Q: The target is the FAS1 domain of bovine transforming growth factor-beta-induced protein ig-h3: SAKTLFELAADSDVSTAIDLFRQAGLSSHLSGNERLTLLAPMNSVFKDGTPPINARTKNLLLNHMIKDQLASKYLYHGQTLDTLGGRKLRVFVYRNSLCIENSCIAAHDKRGRYGTLFTMDRML

The starting binder is a nanobody, numbered sequentially along its chain: EVQLVESGGGVVQPGGSLRLSCAASGFTDSDYQTYWYRQAAGIERELIASIHNGGGTFYVDSVKGRFTISRDNSENTMYLQMNSLRAEDTGLYYCASVRITEGGTLKLEWYWGQGTLVTVSS

Predicted structure:
């Protein structure tokens, strides 16, 4: 696919997460040509509101961006993933779920030209 | 059909060593991740080690430094070298593989061997 992360997100239930990235000044990562994976919480995660935009929230959002274009089928239990925010995240493979830390993938991957979108069931 | 067959279990004294093998057949490619689990009597199976088809590994703390997982993709065989065995390592050891399928719903397909018994007793 020739789609950017921003375009992949338009067909996904992640509009609130995308708006947070825009408000935090991180939009260039969503439309760029960097090899990235976005861990985007689905809209239901924010049913009780969104966090305020500040330095802590910006760093949290950067930790939702992985420095690689991943595919879920190649993830393995115990694998570590490097984020733009500097945090290292660990993959956990359970009987019925594939999770990055305590946040689990809720829908299949969407892969674009340089990016992969994972829809997540909670914020990291 | 996918089959996993473990071998190498047995009775060993504390401090001893065993090498377990897991022969895999029926996979059409090497894009599957492989695991060793163990099950002591009355307890649920627990993960102890994993290996990526490209060689990356993970160990739980209770076996780290004593157990080594390895994989020979040309033979579709996975190994678990167990050193410095302790009584609490006694149990049934299972080889497992998982394929992650994509589609409308992300789904994990698990394949299990029959298990090989390891008994550590003095």
């Amino acid at each position: 696919s020739a789609k950017t992360l921003f375009e992949l997100a338009a067909d996904s239930d992640v509009s609130t997460a995308i708006d947070l990235f825009r408000q935090a000044g991180l939009s260039s990562h969503l439309s760029g040509n960097e090899r990235l994976t976005l861990l985007a919480p689905m809209n239901s995660v924010f049913k009780d509101g969104t966090p305020p935009i500040n330095a802590r929230t910006k760093n949290l959002l950067l930790n939702h961006m992985i420095k690689d274009q991943l595919a879920s089928k190649y993830l393995y239990h115990g694998q570590t993933l490097d984020t733009l925010g500097g945090r290292k995240l660990r993959v956990f493979v359970y009987r019925n779920s594939l999770c990055i830390e305590n946040s689990c993938i809720a829908a299949h991957d969407k892969r674009g030209r340089y990016g992969t979108l994972f829809t997540m069931d909670r914020m990291l | 059909e996918v089959q996993l067959v473990e071998s190498g279990g047995g009775v060993v004294q504390p401090g001893g060593s065993l090498r377990l093998s897991c022969a895999a057949s029926g996979f059409t490619d090497s894009d599957y991740q492989t695991y060793w689990y163990r099950q002591a009597a009355g307890i649920e199976r627990e993960l102890i080690a994993s290996i990526h088809n490209g060689g990356g590994t993970f160990y739980v703390d209770s076996v780290k430094g004593r157990f080594t997982i390895s994989r020979d993709n040309s033979e579709n065989t996975m190994y678990l070298q167990m050193n410095s065995l302790r009584a609490e390592d006694t149990g049934l050891y299972y080889c497992a593989s998982v394929r992650i399928t994509e589609g409308g719903t992300l789904k994990l397909e698990w394949y299990w061997g029959q298990g090989t018994l390891v008994t550590v007793s003095s």

A: The structures and binding effects discussed here are all computed predictions rather than measurements.

Q: In the computational model, does the binder replacement I100→R tighten or loosen the complex?

A: It loosens it greatly. I100, in CDR3, rests against target S72, K73 and L98, whereas the arginine version has no reliable bound pose. A long, charged side chain probably suits this partly hydrophobic spot poorly. The starting design remains the baseline, the best so far.

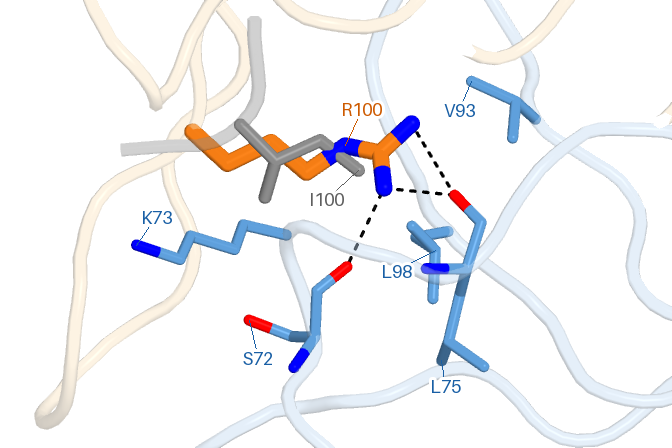
I100→R near target S72, K73, L75, V93 and L98, with the old side chain gray, the new one orange and target residues blue. Each close-up shows one of several predicted models, with close polar atoms joined by dashes; the description keeps to bonds found in a majority of the models.

Q: Statement: Q33→Y in CDR1 would impair recognition of the target. True?

A: True, predicted recognition is impaired. Q33 lies against target Y76. Tyrosine spreads across target K73 to Y76 and hydrogen bonds to the backbone there, but binder D31 loses target Y74, and binder Y35 loses target H77. The ring may gain its contacts by displacing its neighbors. Glutamine stays.

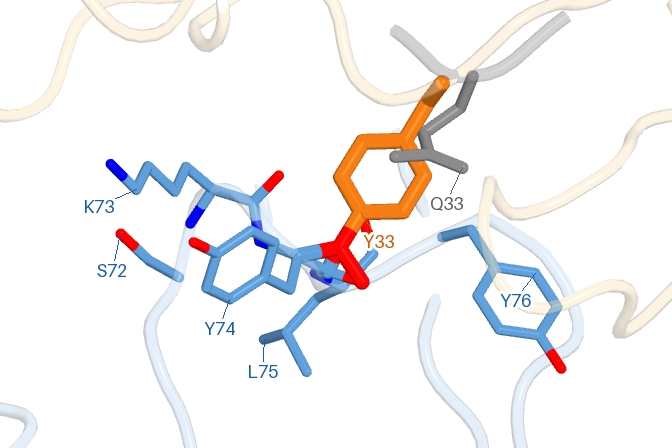
Q33→Y beside target S72, K73, Y74, L75 and Y76.

Q: How would E102→D with T105→V, both in CDR3, change engagement with the target?

A: They slightly strengthen predicted engagement, and both enter the baseline. The shorter acid at 102 still sits near the negative charge of target D109. V105 grazes target H108, where threonine has no steady contact. These small shifts do not clearly explain the gain or show which replacement supplies it.

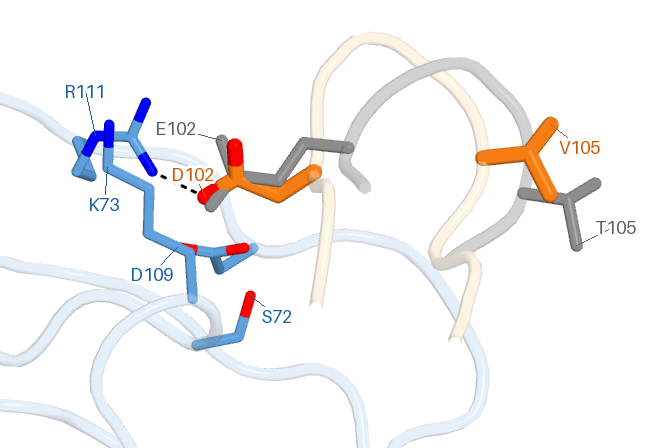
E102→D and T105→V, with target S72, K73, D109 and R111.

Q: Quick question: do D31→E in CDR1 and H52→F in CDR2 make the binder bind better?

A: No, predicted binding stays about the same. The longer E31 keeps the salt bridge to target K73 and adds packing and a hydrogen bond with Y74. Phenylalanine cannot make histidine's hydrogen bond to the target Y74 backbone, but lies against both Y74 and Y76. Binder L106 meanwhile trades target L98 and I105 for H108. The baseline holds.

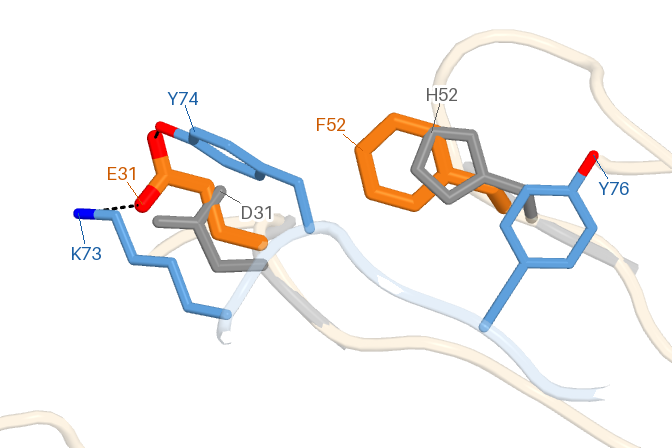
D31→E and H52→F beside target K73, Y74 and Y76.

Q: If D31→E and H52→F came with G104→P and K107→T in CDR3, would you call the result a stronger or weaker binder?

A: Neither; it is predicted to be comparable, so none is kept. Here E31 loses the salt bridge to target K73, and F52 retains only target Y76. Proline exchanges glycine's backbone hydrogen bond to target H108 for a glancing touch. Binder position 107 has no steady contact as either residue.

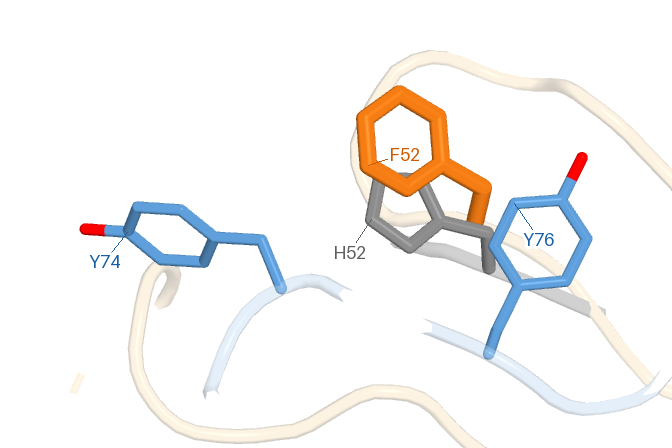
H52→F, one of this trial's replacements, with target Y74 and Y76.

Q: Does H52→F alone tighten or loosen the complex?

A: Neither; the modelled complex is about as tight as the baseline, which stays. The hydrogen bond to the target Y74 backbone gives way to packing against that tyrosine, plausibly an even trade. Elsewhere, binder W110 gains target Y94, while binder Q33 loses target Y76.

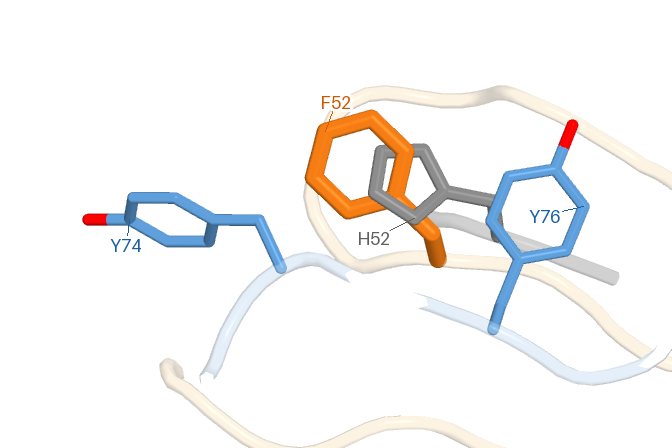
H52→F beside target Y74 and Y76.

Q: Statement: F58→Y in CDR2 would impair recognition. True?

A: Not true; predicted recognition stays steady. Either ring covers target H77 and G78, and tyrosine also reaches R90. The added hydroxyl seems tolerated without offering much, and the baseline is unchanged.

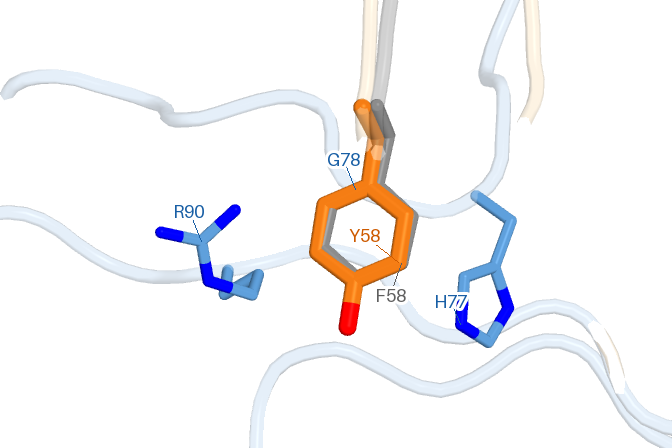
F58→Y with target H77, G78 and R90.

Q: How would D31→E together with F58→Y change engagement?

A: They probably weaken it in the model, so the pair is dropped. E31 keeps the salt bridge to target K73, and Y58 still covers target H77 and G78. At target Y76, binder H52 gains a hydrogen bond while binder Q33 loses its packing. These contacts offer no clear cause for a decline.

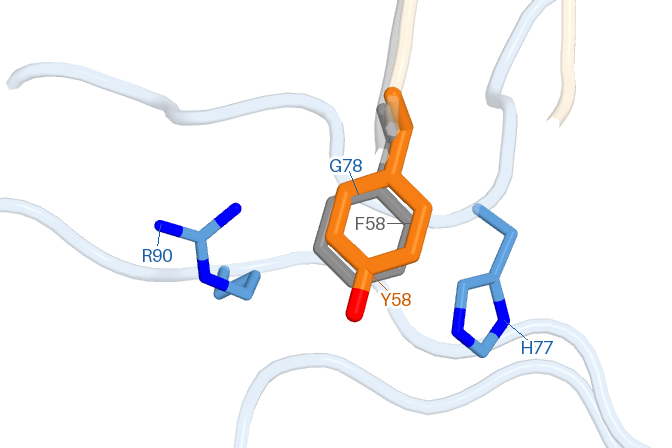
The F58→Y half of the pair, near target H77, G78 and R90.

Q: Does F58→Y with G104→P make the binder bind better?

A: No, computed binding is about level. Y58 keeps the old ring's contacts, while proline gives up the backbone hydrogen bond to target H108 and only brushes A107 and H108. Binder D102 is no longer close to target D109, and less repulsion might offset the lost bond. The baseline stands.

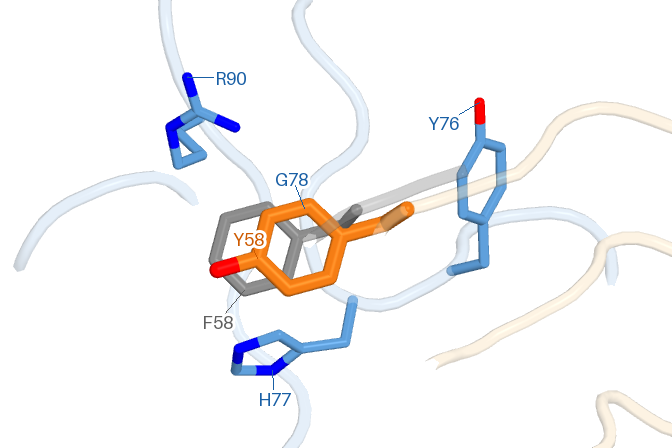
F58→Y among target Y76, H77, G78 and R90.

Q: With H52→M in CDR2 and W110→L in CDR3, would the binder be stronger or weaker?

A: Far weaker, by prediction, so both are discarded. In the baseline, H52 engages target Y74 and Y76, while W110 lies against target V93 and R95 and hydrogen bonds to the R95 backbone. The variant cannot be placed reliably. Leucine lacks tryptophan's broad ring and its hydrogen-bond donor, a plausible cause, but methionine may contribute too.

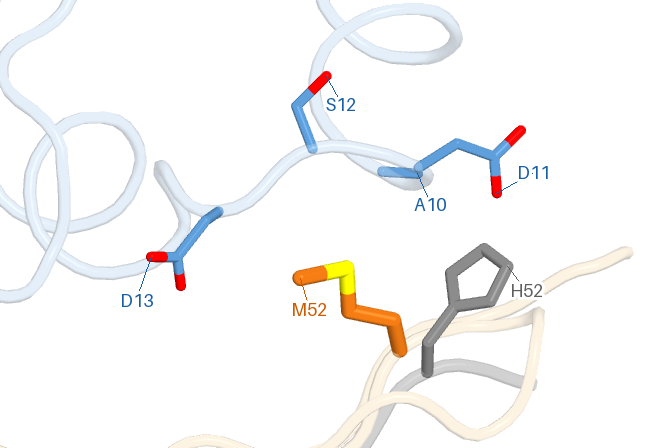
H52→M, with the old binder laid onto the new pose, near target A10, D11, S12 and D13.

Q: Do D31→E, H52→F, F58→Y and G104→P together tighten or loosen the complex?

A: They tighten the modelled complex slightly, and all four join the baseline. E31 keeps the salt bridge to target K73 and adds a hydrogen bond to Y74. F52 lies against target Y74 and Y76, and Y58 against target H77 and G78. Proline again loses the hydrogen bond to target H108, but the binder T101 backbone now supplies one, and binder D102 moves away from target D109. The smaller combinations tried show no gain, so the credit belongs to the set.

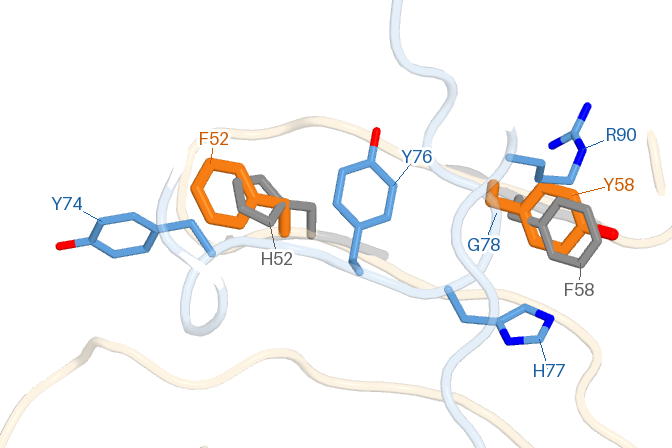
F58→Y and H52→F with target Y74, Y76, H77, G78 and R90.

Q: Statement: G103→Y in CDR3 would impair recognition. True?

A: Not true; predicted recognition improves slightly. Glycine only skims target H108, whereas tyrosine offers a ring to pack against it, which probably helps. Binder I100 also gains contact with target L98, although binder D102 again approaches the like charge of target D109. Y103 enters the baseline.

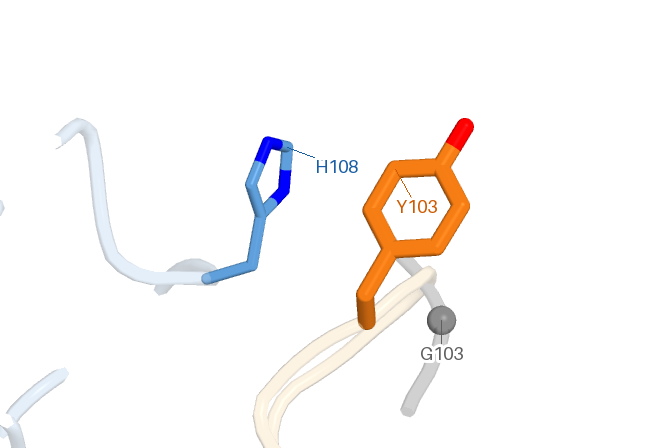
G103→Y beside target H108.

Q: How would E31→Y in CDR1 with L106→H in CDR3 change engagement?

A: They weaken predicted engagement, and neither is kept. Y31 touches target Y74 but forfeits the K73 salt bridge. L106 rests on hydrophobic target L98 and I105; histidine leaves L98 and hydrogen bonds to target S72, D109 and the A107 backbone. Binder Y103 and P104 also lose their contacts with target H108. The new polar bonds apparently fail to repay these losses, though either replacement could be responsible.

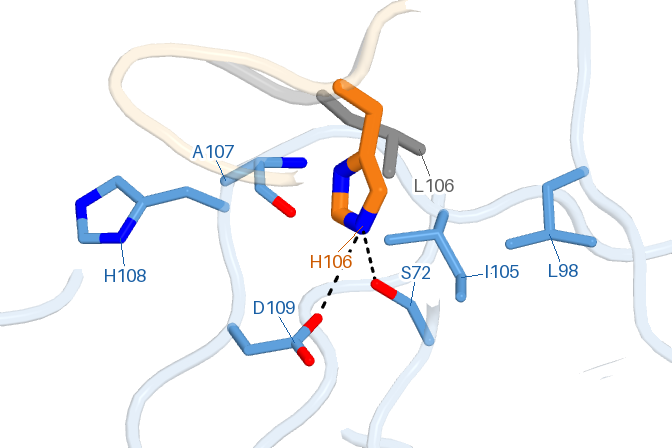
L106→H among target S72, L98, I105, A107, H108 and D109.

Q: Quick question: do V98→L and T101→G in CDR3 improve binding?

A: No, expected binding stays about the same, and the baseline holds. Valine and leucine both merely graze target V93, and binder position 101 has no steady contact either way. Both side chains seem peripheral here, despite some shifts in contacts elsewhere.

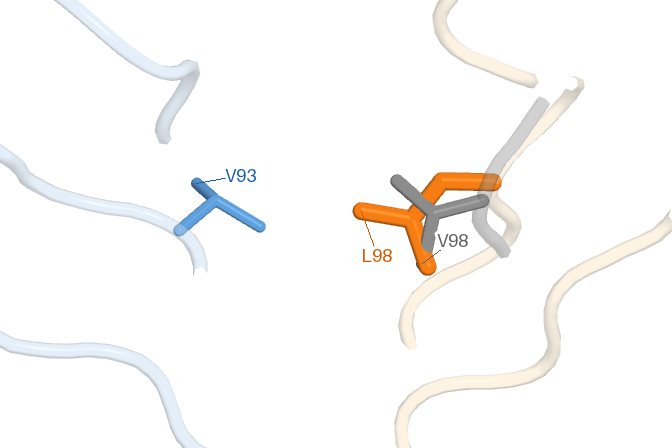
V98→L beside target V93.

Q: If D102→F and L108→H were made in CDR3, would the binder be stronger or weaker?

A: Much weaker in the model, so the baseline stands. Despite the like charge of target D109, D102 packs against target H108 and D109 and forms a salt bridge with R111. Binder L108 rests on target S97. No trustworthy pose emerges for the variant, so the lost charge, the added bulk and the more polar residue at binder position 108 all remain possible causes.

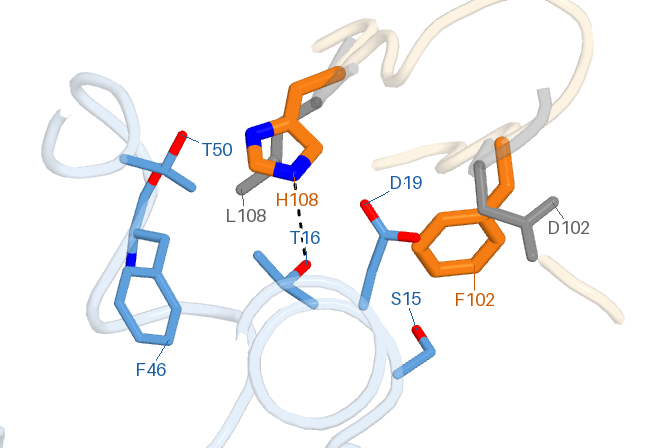
D102→F and L108→H, with the old binder laid onto the new pose, near target S15, T16, D19, F46 and T50.

Q: Does Y35→L in CDR1 tighten or loosen the complex?

A: It tightens the modelled complex and joins the baseline. Tyrosine packs against target H77, which leucine hardly reaches. However, binder Q33 gains hydrogen bonds to the backbone of target L75 and H77, and binder V98 settles against target V93. The smaller side chain may let its neighbors sit closer.

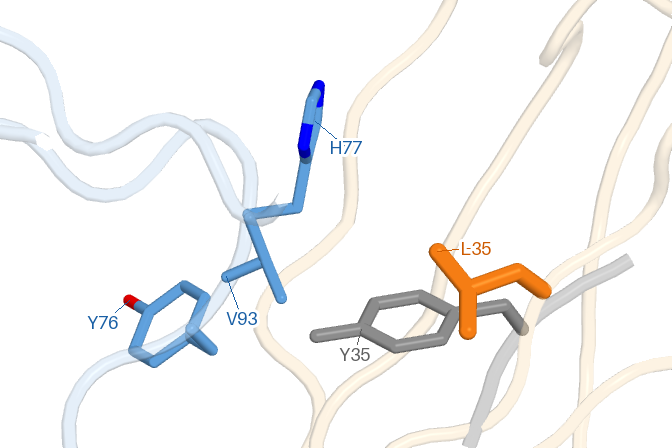
Y35→L near target Y76, H77 and V93.

Q: Which design is best overall?

A: The one carrying D31→E, Y35→L, H52→F, F58→Y, E102→D, G103→Y, G104→P and T105→V. It has a confidently modelled interface and is predicted to bind far better than the start: EVQLVESGGGVVQPGGSLRLSCAASGFTDSEYQTLWYRQAAGIERELIASIFNGGGTYYVDSVKGRFTISRDNSENTMYLQMNSLRAEDTGLYYCASVRITDYPVLKLEWYWGQGTLVTVSS

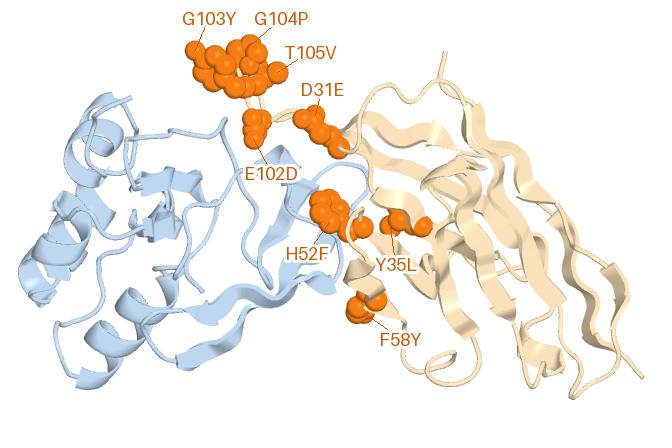
The whole final complex, with the target pale blue, the binder pale orange and side chains that differ from the start as orange spheres.

Q: What does this target want from a binder?

A: Along target S72 to G78, the predictions favor an acid at binder position 31 facing K73, glutamine at 33 to bond with the backbone, and leucine over tyrosine at 35. Aromatic rings at 52 and 58 cover target Y76 and H77.

In CDR3, they favor hydrophobic I100 and L106 against target L98, tyrosine at 103 against target H108, and keeping binder D102, L108 and W110, the last lying along target V93 to R95. Support for the choices at 31, 102, 106, 108 and 110 comes only from combined replacements.

They disfavor arginine at 100, tyrosine at 33, and the pairs H52→M with W110→L, E31→Y with L106→H, and D102→F with L108→H. Extra hydrogen bonds at one position are no guarantee of better predicted binding when neighboring residues lose their contacts.